# Mutating a minibinder against an Aeromonas tetratricopeptide repeat protein

The target is a tetratricopeptide repeat protein from Aeromonas.

Target sequence: MPGRVILGGLLACLVSGALAQETVRPVPWLLEQVRIGEARGREDLVSNSLYSLSLVEPDHPELLAAQARQALRQGKTREAGALLARLGKQDPDSALYRQGMANLALNEPARRQQLQ

Starting binder: NNKTVEELLEQAEERMKFQEEQKEIVKAALASGKLSEEERAELEQKLRDIELLQRLIRKKMERLRAQ

Predicted starting complex, target first:
């Protein structure tokens, strides 16, 4: 694989993570990699970042929300629902939970058919 | 998720390989010699964070193998 494409994306992640790294914790730069991967359609980057986040903070609300978004992109609505249920149990009033539940509802077969 | 222990070990090995690749990229950037003091410190911290993630993956693999 040409290193230029990989290096370019990785350098952006490294620079973005540096401002948050005085705490010696990888969570902020892993979340940034998820954001970049989602914005650029890089599911390999998303999956690797989510795996690493799950090792460091398995119940982090941003992790659960991103895992649910990934599950929905893959058509795994039951998995997304379970992840969002965990997020809602932590904080039912969060915007992450509400947005995730709205996205889940739009992806249900009967609701999606109705909205088309 | 219904993944077997073998499948989880394969996943963990793939994630370890990804971290090795990231570590080599960071090491190459550090060796370039064209970094400000701040940029060097940021990359050195990233290397430590990658090494932490590798330790966590290794610990997970040990737990899986003990099954």
């Amino acid at each position: 694989m040409p290193g230029r494409v990989i290096l370019g994306g990785l350098l952006a992640c490294l620079v973005s993570g540096a401002l948050a790294q005085e705490t010696v914790r990888p969570v902020p730069w892993l979340l940034e990699q998820v954001r970049i991967g989602e914005a650029r359609g890089r599911e390999d980057l998303v999956s690797n970042s989510l795996y690493s986040l799950s090792l460091v903070e398995p119940d982090h609300p941003e992790l659960l929300a991103a895992q649910a978004r990934q599950a929905l992109r893959q058509g795994k609505t039951r998995e997304a629902g379970a992840l969002l249920a965990r997020l809602g149990k932590q904080d039912p009033d969060s915007a992450l939970y509400r947005q995730g539940m709205a996205n889940l509802a739009l992806n249900e077969p009967a609701r999606r058919q109705q909205l088309q | 998720n219904n993944k077997t222990v073998e499948e989880l070990l394969e996943q963990a090995e793939e994630r370890m390989k990804f971290q090795e690749e990231q570590k080599e990229i960071v090491k190459a950037a550090l060796a370039s010699g064209k970094l400000s003091e701040e940029e060097r410190a940021e990359l050195e911290q990233k290397l430590r964070d990658i090494e932490l993630l590798q330790r966590l993956i290794r610990k997970k693999m040990e737990r899986l193998r003990a099954q």

All structures and binding outcomes described here are computed predictions, not experimental measurements.

1. Following Q11K+L53K, the complex is predicted to be far less stable. In the starting binder, Q11 on helix 1 lies against target Y51, and L53 on helix 2 sits among target W29, L30 and S52. The mutant has no reliable placement. Burying a lysine charge in that largely nonpolar patch is a plausible cause, although Q11K may contribute.

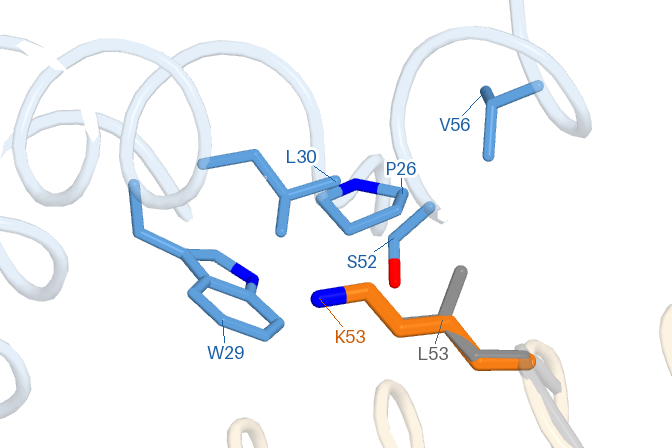
L53K overlaid on the parent pose near target W29, L30 and S52, with the old side chain gray, the new one orange and target residues blue. Dashes in these pictures mark polar contacts in a single prediction; the text follows the consensus of the predictions, so the two can differ.

2. The model suggests that Q11F+K46G leaves affinity lower than before. Binder Q11 contacts target Y51, while binder K46 rests on target L14 and W29. Glycine removes that side chain and may loosen helix 2, but with no dependable pose, neither mutation can be singled out.

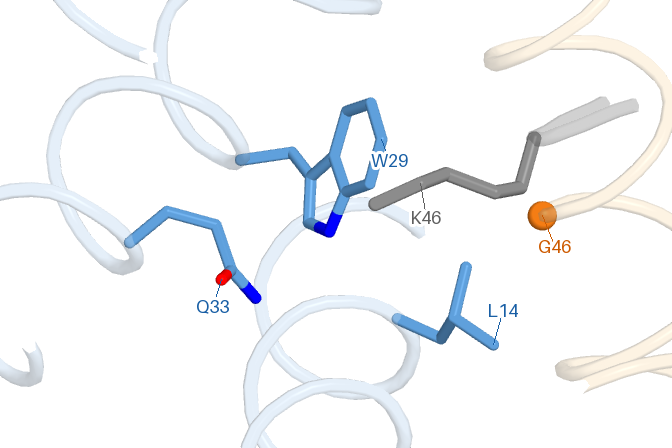
K46G beside target L14, W29 and Q33.

3. With R15K+F18L, the binder is expected to bind far less avidly. Its R15 lies across target S47, N48 and Y51 and hydrogen-bonds to N48, which binder F18 also touches. The mutant cannot be placed with confidence. Both mutations look conservative, yet they remove a guanidinium group and an aromatic ring, flat surfaces that may suit this stretch of target helix.

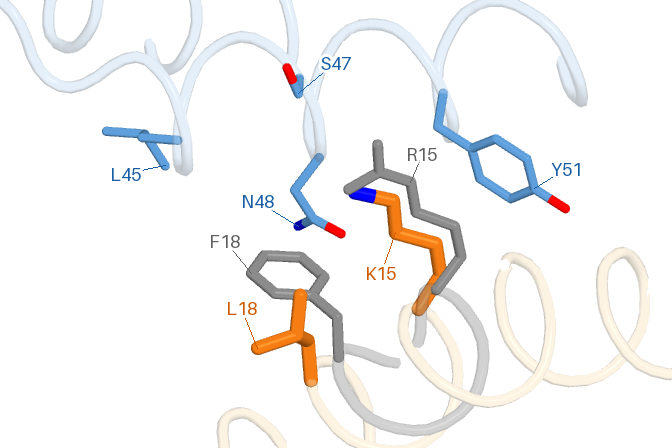
R15K+F18L with target L45, S47, N48 and Y51.

4. Were the binder to take on L52Y, the predicted result would be a large improvement in binding. Leucine and tyrosine both contact target P26, but the binder shifts its seating. Aromatic rings stack well on proline, which may account for the gain. This mutant becomes the parent sequence.

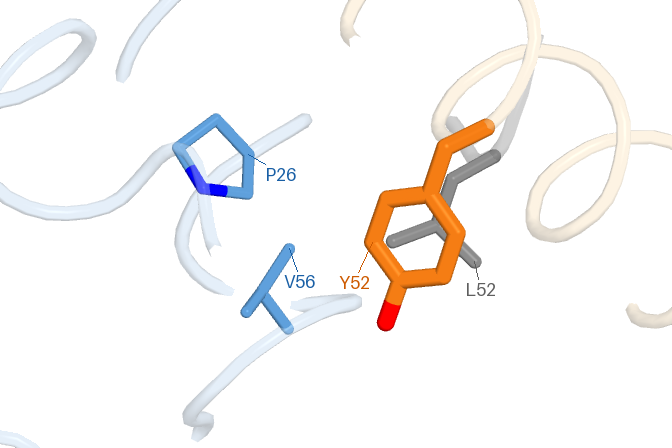
L52Y with target P26 and V56.

5. Relative to the parent sequence, A12F+Q45Y greatly weakens the modelled association. Binder A12 only grazes target Y51, as binder Q45 does target V24, and the mutant finds no settled pose. There may be too little room for a ring at one or both of these edges.

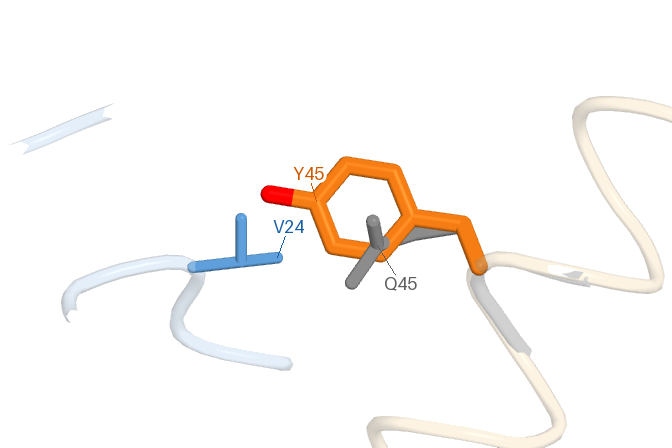
Q45Y overlaid on the parent pose beside target V24.

6. The short prediction for L53Y+K60I: likely much worse binding. Binder L53 now nestles among target P26, W29, L30 and S52, whereas binder K60 just brushes target Y51 and L55. The mutant's placement is uncertain, but tyrosine may be too large or too polar for the leucine's site.

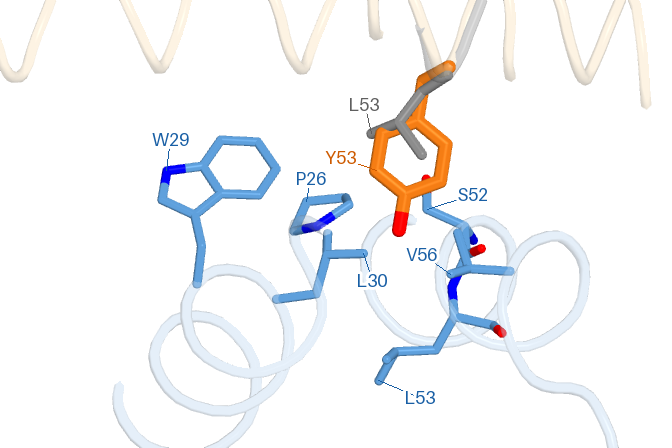
L53Y overlaid on the parent pose among target P26, W29, L30 and S52.

7. Following R15F, the computed complex is less stable. Phenylalanine keeps the arginine's contacts with target S47, N48 and Y51, and binder F18 picks up target L45. The hydrogen bond to target N48 is gone, however, and the added packing apparently does not compensate in this background.

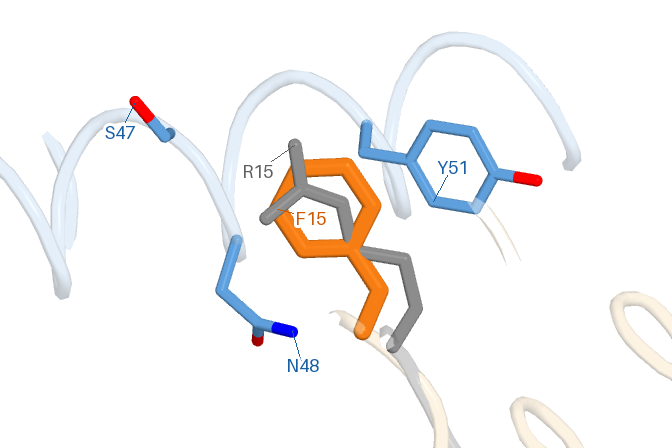
R15F against target S47, N48 and Y51.

8. The model suggests that Q19K+L53S leaves affinity far lower. Binder Q19 hydrogen-bonds to target S52, which also borders the patch filled by binder L53. No convincing pose remains. Serine would leave that patch underfilled, and lysine may be a poor substitute for the glutamine amide.

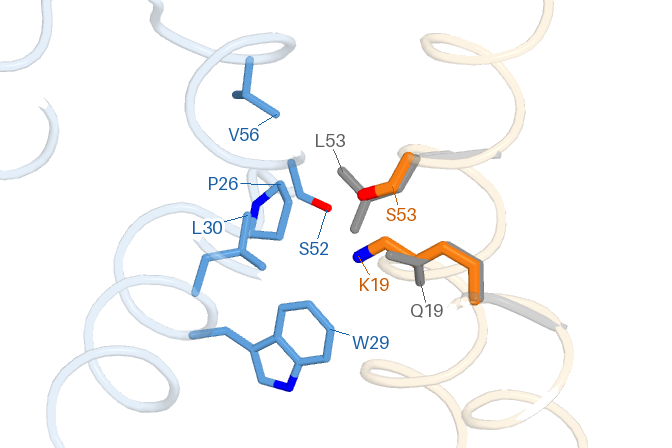
Q19K+L53S overlaid on the parent pose near target W29, L30 and S52.

9. With Q45L+L53N, the binder is predicted to hold the target far less avidly. Its Q45 hardly reaches target V24, so suspicion falls mainly on L53N, which offers a polar amide to target P26, W29 and L30. There is no trustworthy pose to check this against.

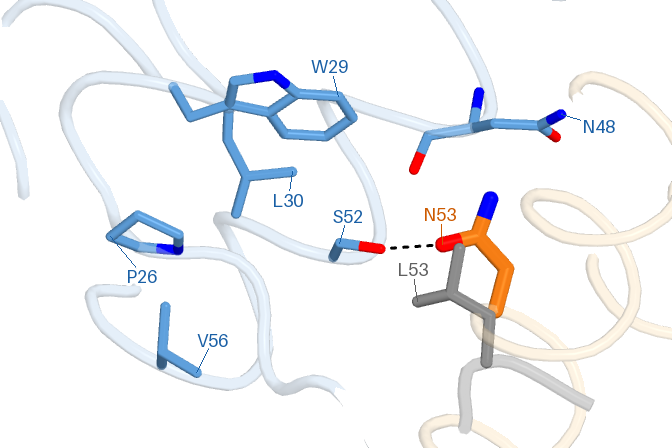
L53N with target P26, W29, L30 and S52.

10. Were the binder to take on A12Y+K46Y, a large loss of binding would be expected. Binder A12 skims target Y51, and binder K46 leans on target W29. The mutant's position is unresolved. As in mutant 5, a ring replaces the small alanine, so crowding is possible, though both mutants carry a second mutation.

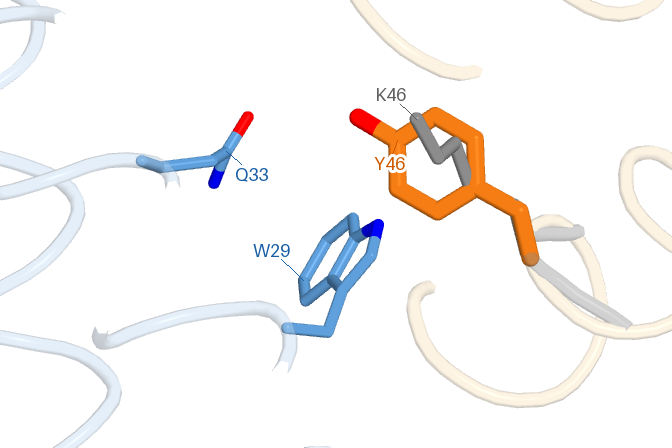
K46Y overlaid on the parent pose beside target W29 and Q33.

11. Relative to the parent sequence, L53A sharply weakens the predicted association. Trimming the side chain that meets target P26, W29, L30 and S52 is enough to lose a well-defined pose. Here the position is tested alone, and since alanine is nonpolar and favors helices, the missing hydrophobic volume is the likely cause.

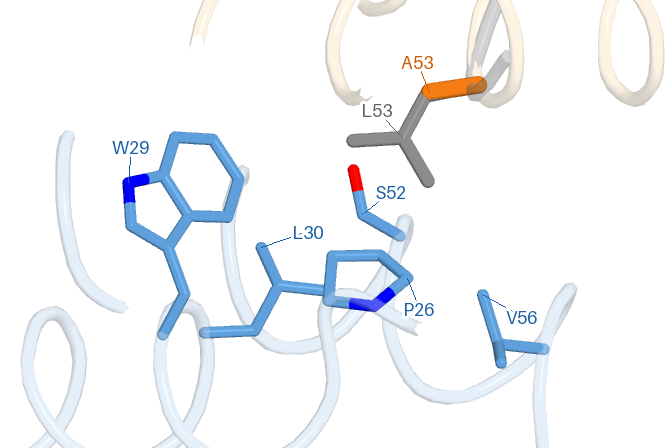
L53A overlaid on the parent pose among target P26, W29, L30 and S52.

12. The short prediction for K3M+D49N: likely better binding. Binder position 3 makes no lasting contact with the target either way. Binder D49 touches target P26; asparagine keeps that contact, adds target W29 and hydrogen-bonds to the backbone of target R25. Unlike aspartate, the amide can donate a hydrogen bond, which may help, although D49N is not tested alone. Both mutations enter the parent sequence.

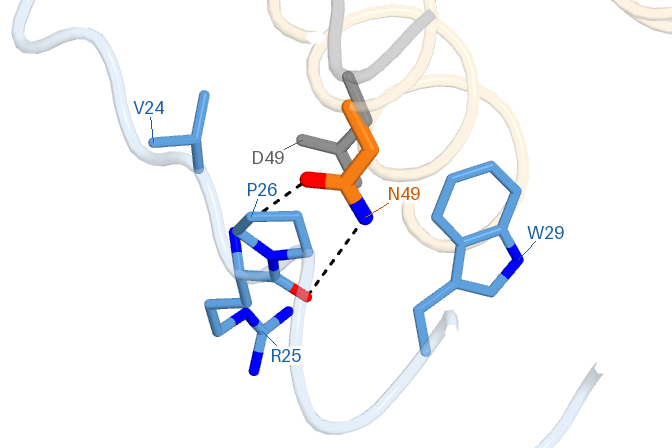
D49N with target V24, R25, P26 and W29.

13. Following R15F+L53N, the modelled complex is far less stable. Binder F15 still covers target S47, N48 and Y51, without the hydrogen bond, while binder N53 scarcely reaches target W29, L30 and S52, which leucine engages. Binder F18 gains target D44 and L45, and binder K60 gains target L55, but these additions appear insufficient.

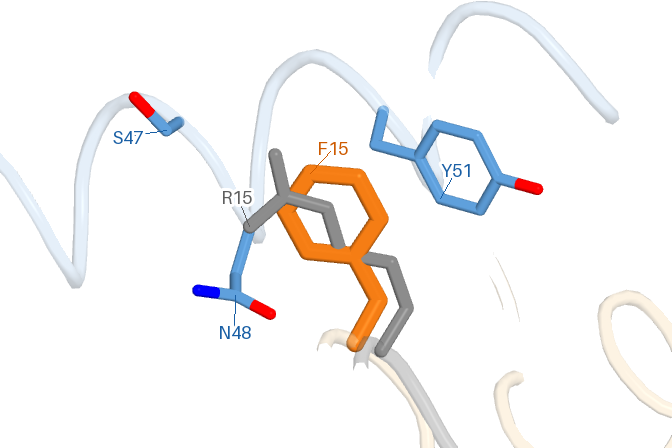
R15F beside target S47, N48 and Y51.

14. The model suggests that R15F+K46A leaves affinity higher than before. The binder shifts, and its A46 settles on target W29, which the lysine by now only grazes. Binder F15 keeps the packing but loses the hydrogen bond to target N48; binder Q19 now supplies one. Binder F18 gains target D44 and L45, while binder L53 loses target W29. Since R15F alone is unfavorable in an earlier parent sequence, alanine may permit a seating that suits the ring, though the effects cannot be separated. Both mutations are carried forward.

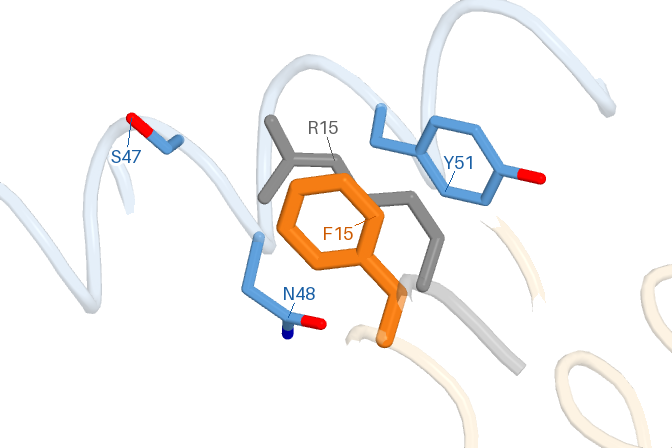
R15F with target S47, N48 and Y51.

15. With V5I, the binder is expected to bind about as before. Neither side chain at this helix 1 position makes steady contact with the target, so an extra carbon presumably matters little. The parent sequence keeps valine.

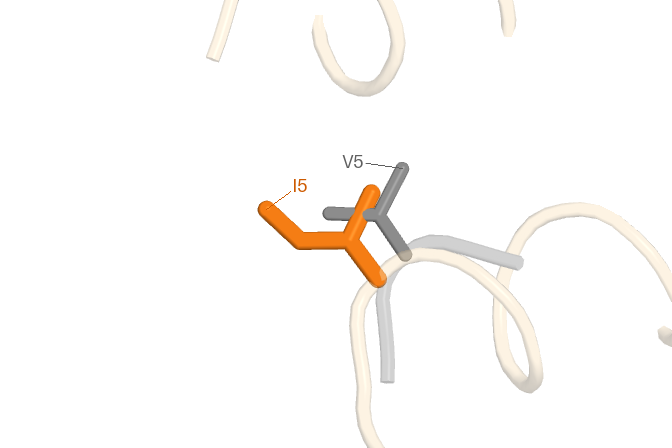
V5I, with no target residue close enough to draw.

16. Were the binder to take on Q22W, the predicted result would be a loss of binding. Its Q22 lightly touches target W29, Q33, L45 and N48. Tryptophan packs against target W29 and Q33, and binder L56 gains target V56. These added contacts do not explain the loss.

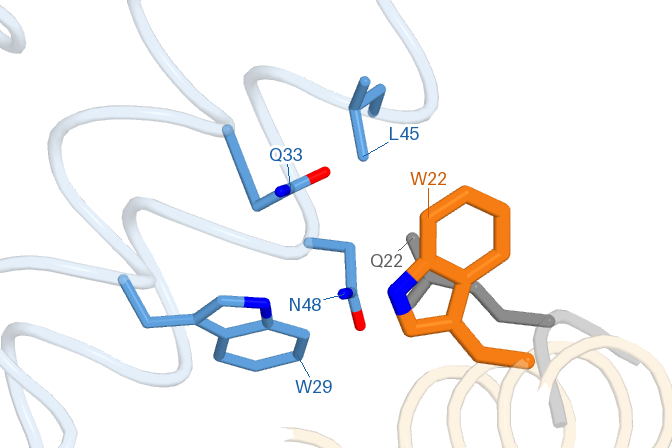
Q22W among target W29, Q33, L45 and N48.

17. Relative to the parent sequence, L53N+I57K greatly weakens the computed association. Binder L53 rests on target L30 and S52, and binder I57, a turn along, on target Y51. The mutant has no credible pose, probably because an amide and a charge break up this hydrophobic face of helix 2.

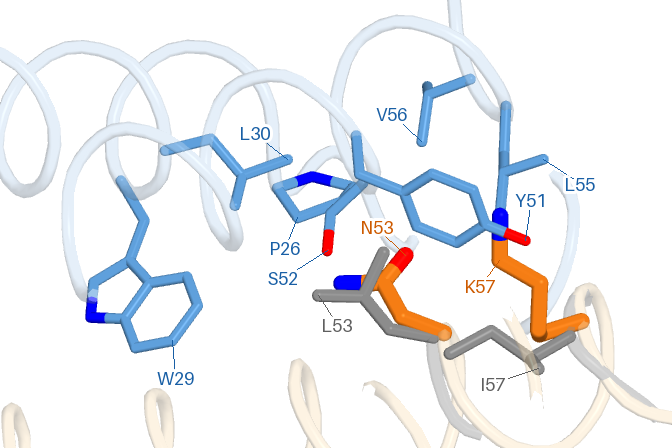
L53N+I57K overlaid on the parent pose near target L30, Y51, S52 and L55.

18. The short prediction for E24A+E51Q: likely little change. Neither binder position holds a target contact before or after. Elsewhere, binder R48 meets target E22, and binder N49 trades its contact with target P26 for a hydrogen bond to the target R25 backbone, apparently to no net effect. The parent sequence stands.

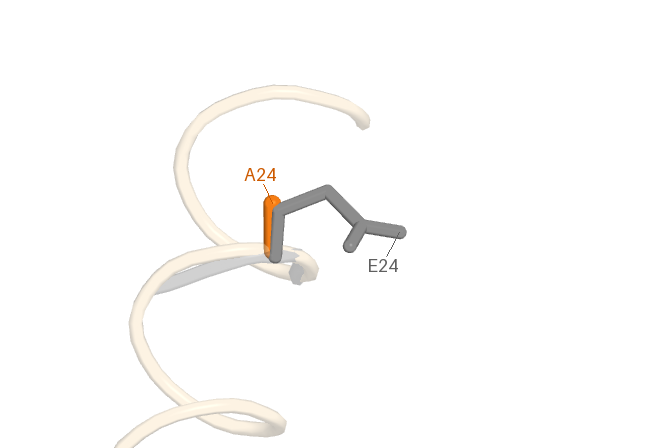
E24A, with the parent binder overlaid on the new pose and no target residue within drawing distance.

The best design is mutant 14, which carries K3M+R15F+K46A+D49N+L52Y. It is predicted to bind far better than the starting binder, with a confidently modelled interface.

Final binder: NNMTVEELLEQAEEFMKFQEEQKEIVKAALASGKLSEEERAELEQALRNIEYLQRLIRKKMERLRAQ

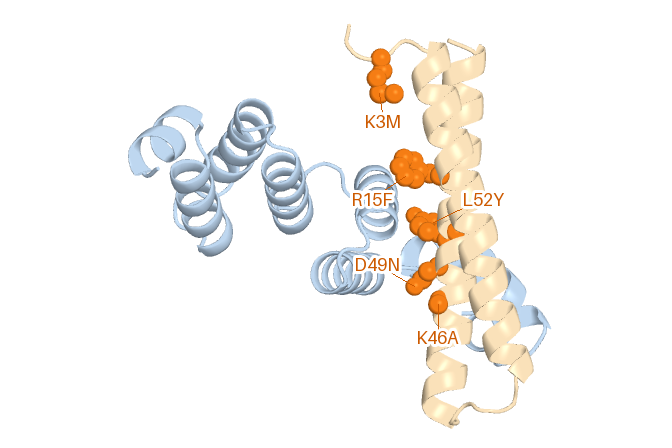
The final complex, with the target pale blue, the binder pale orange and mutated side chains as orange spheres.

The predictions favor a largely hydrophobic face on binder helix 2: an aromatic Y52 against target V24 and P26, L53 against target L30 and S52, and L56 and I57 against target L55 and Y51, respectively. Target W29 is covered by the binder's small A46, neutral N49 and aliphatic I50. On helix 1, binder Q11, F15 and F18 line the target helix from D44 to Y51, and the amide of binder Q19 hydrogen-bonds to target N48 and S52. Phenylalanine at binder position 15 is favored only alongside A46.

Above all, the predictions argue against replacing binder L53, since every mutant that does so fares far worse. They also disfavor tryptophan at binder position 22 and, on the weaker evidence of paired mutations, rings at position 12 and glycine or tyrosine at position 46. The mutations tried away from the interface at binder positions 5, 24 and 51 make little predicted difference.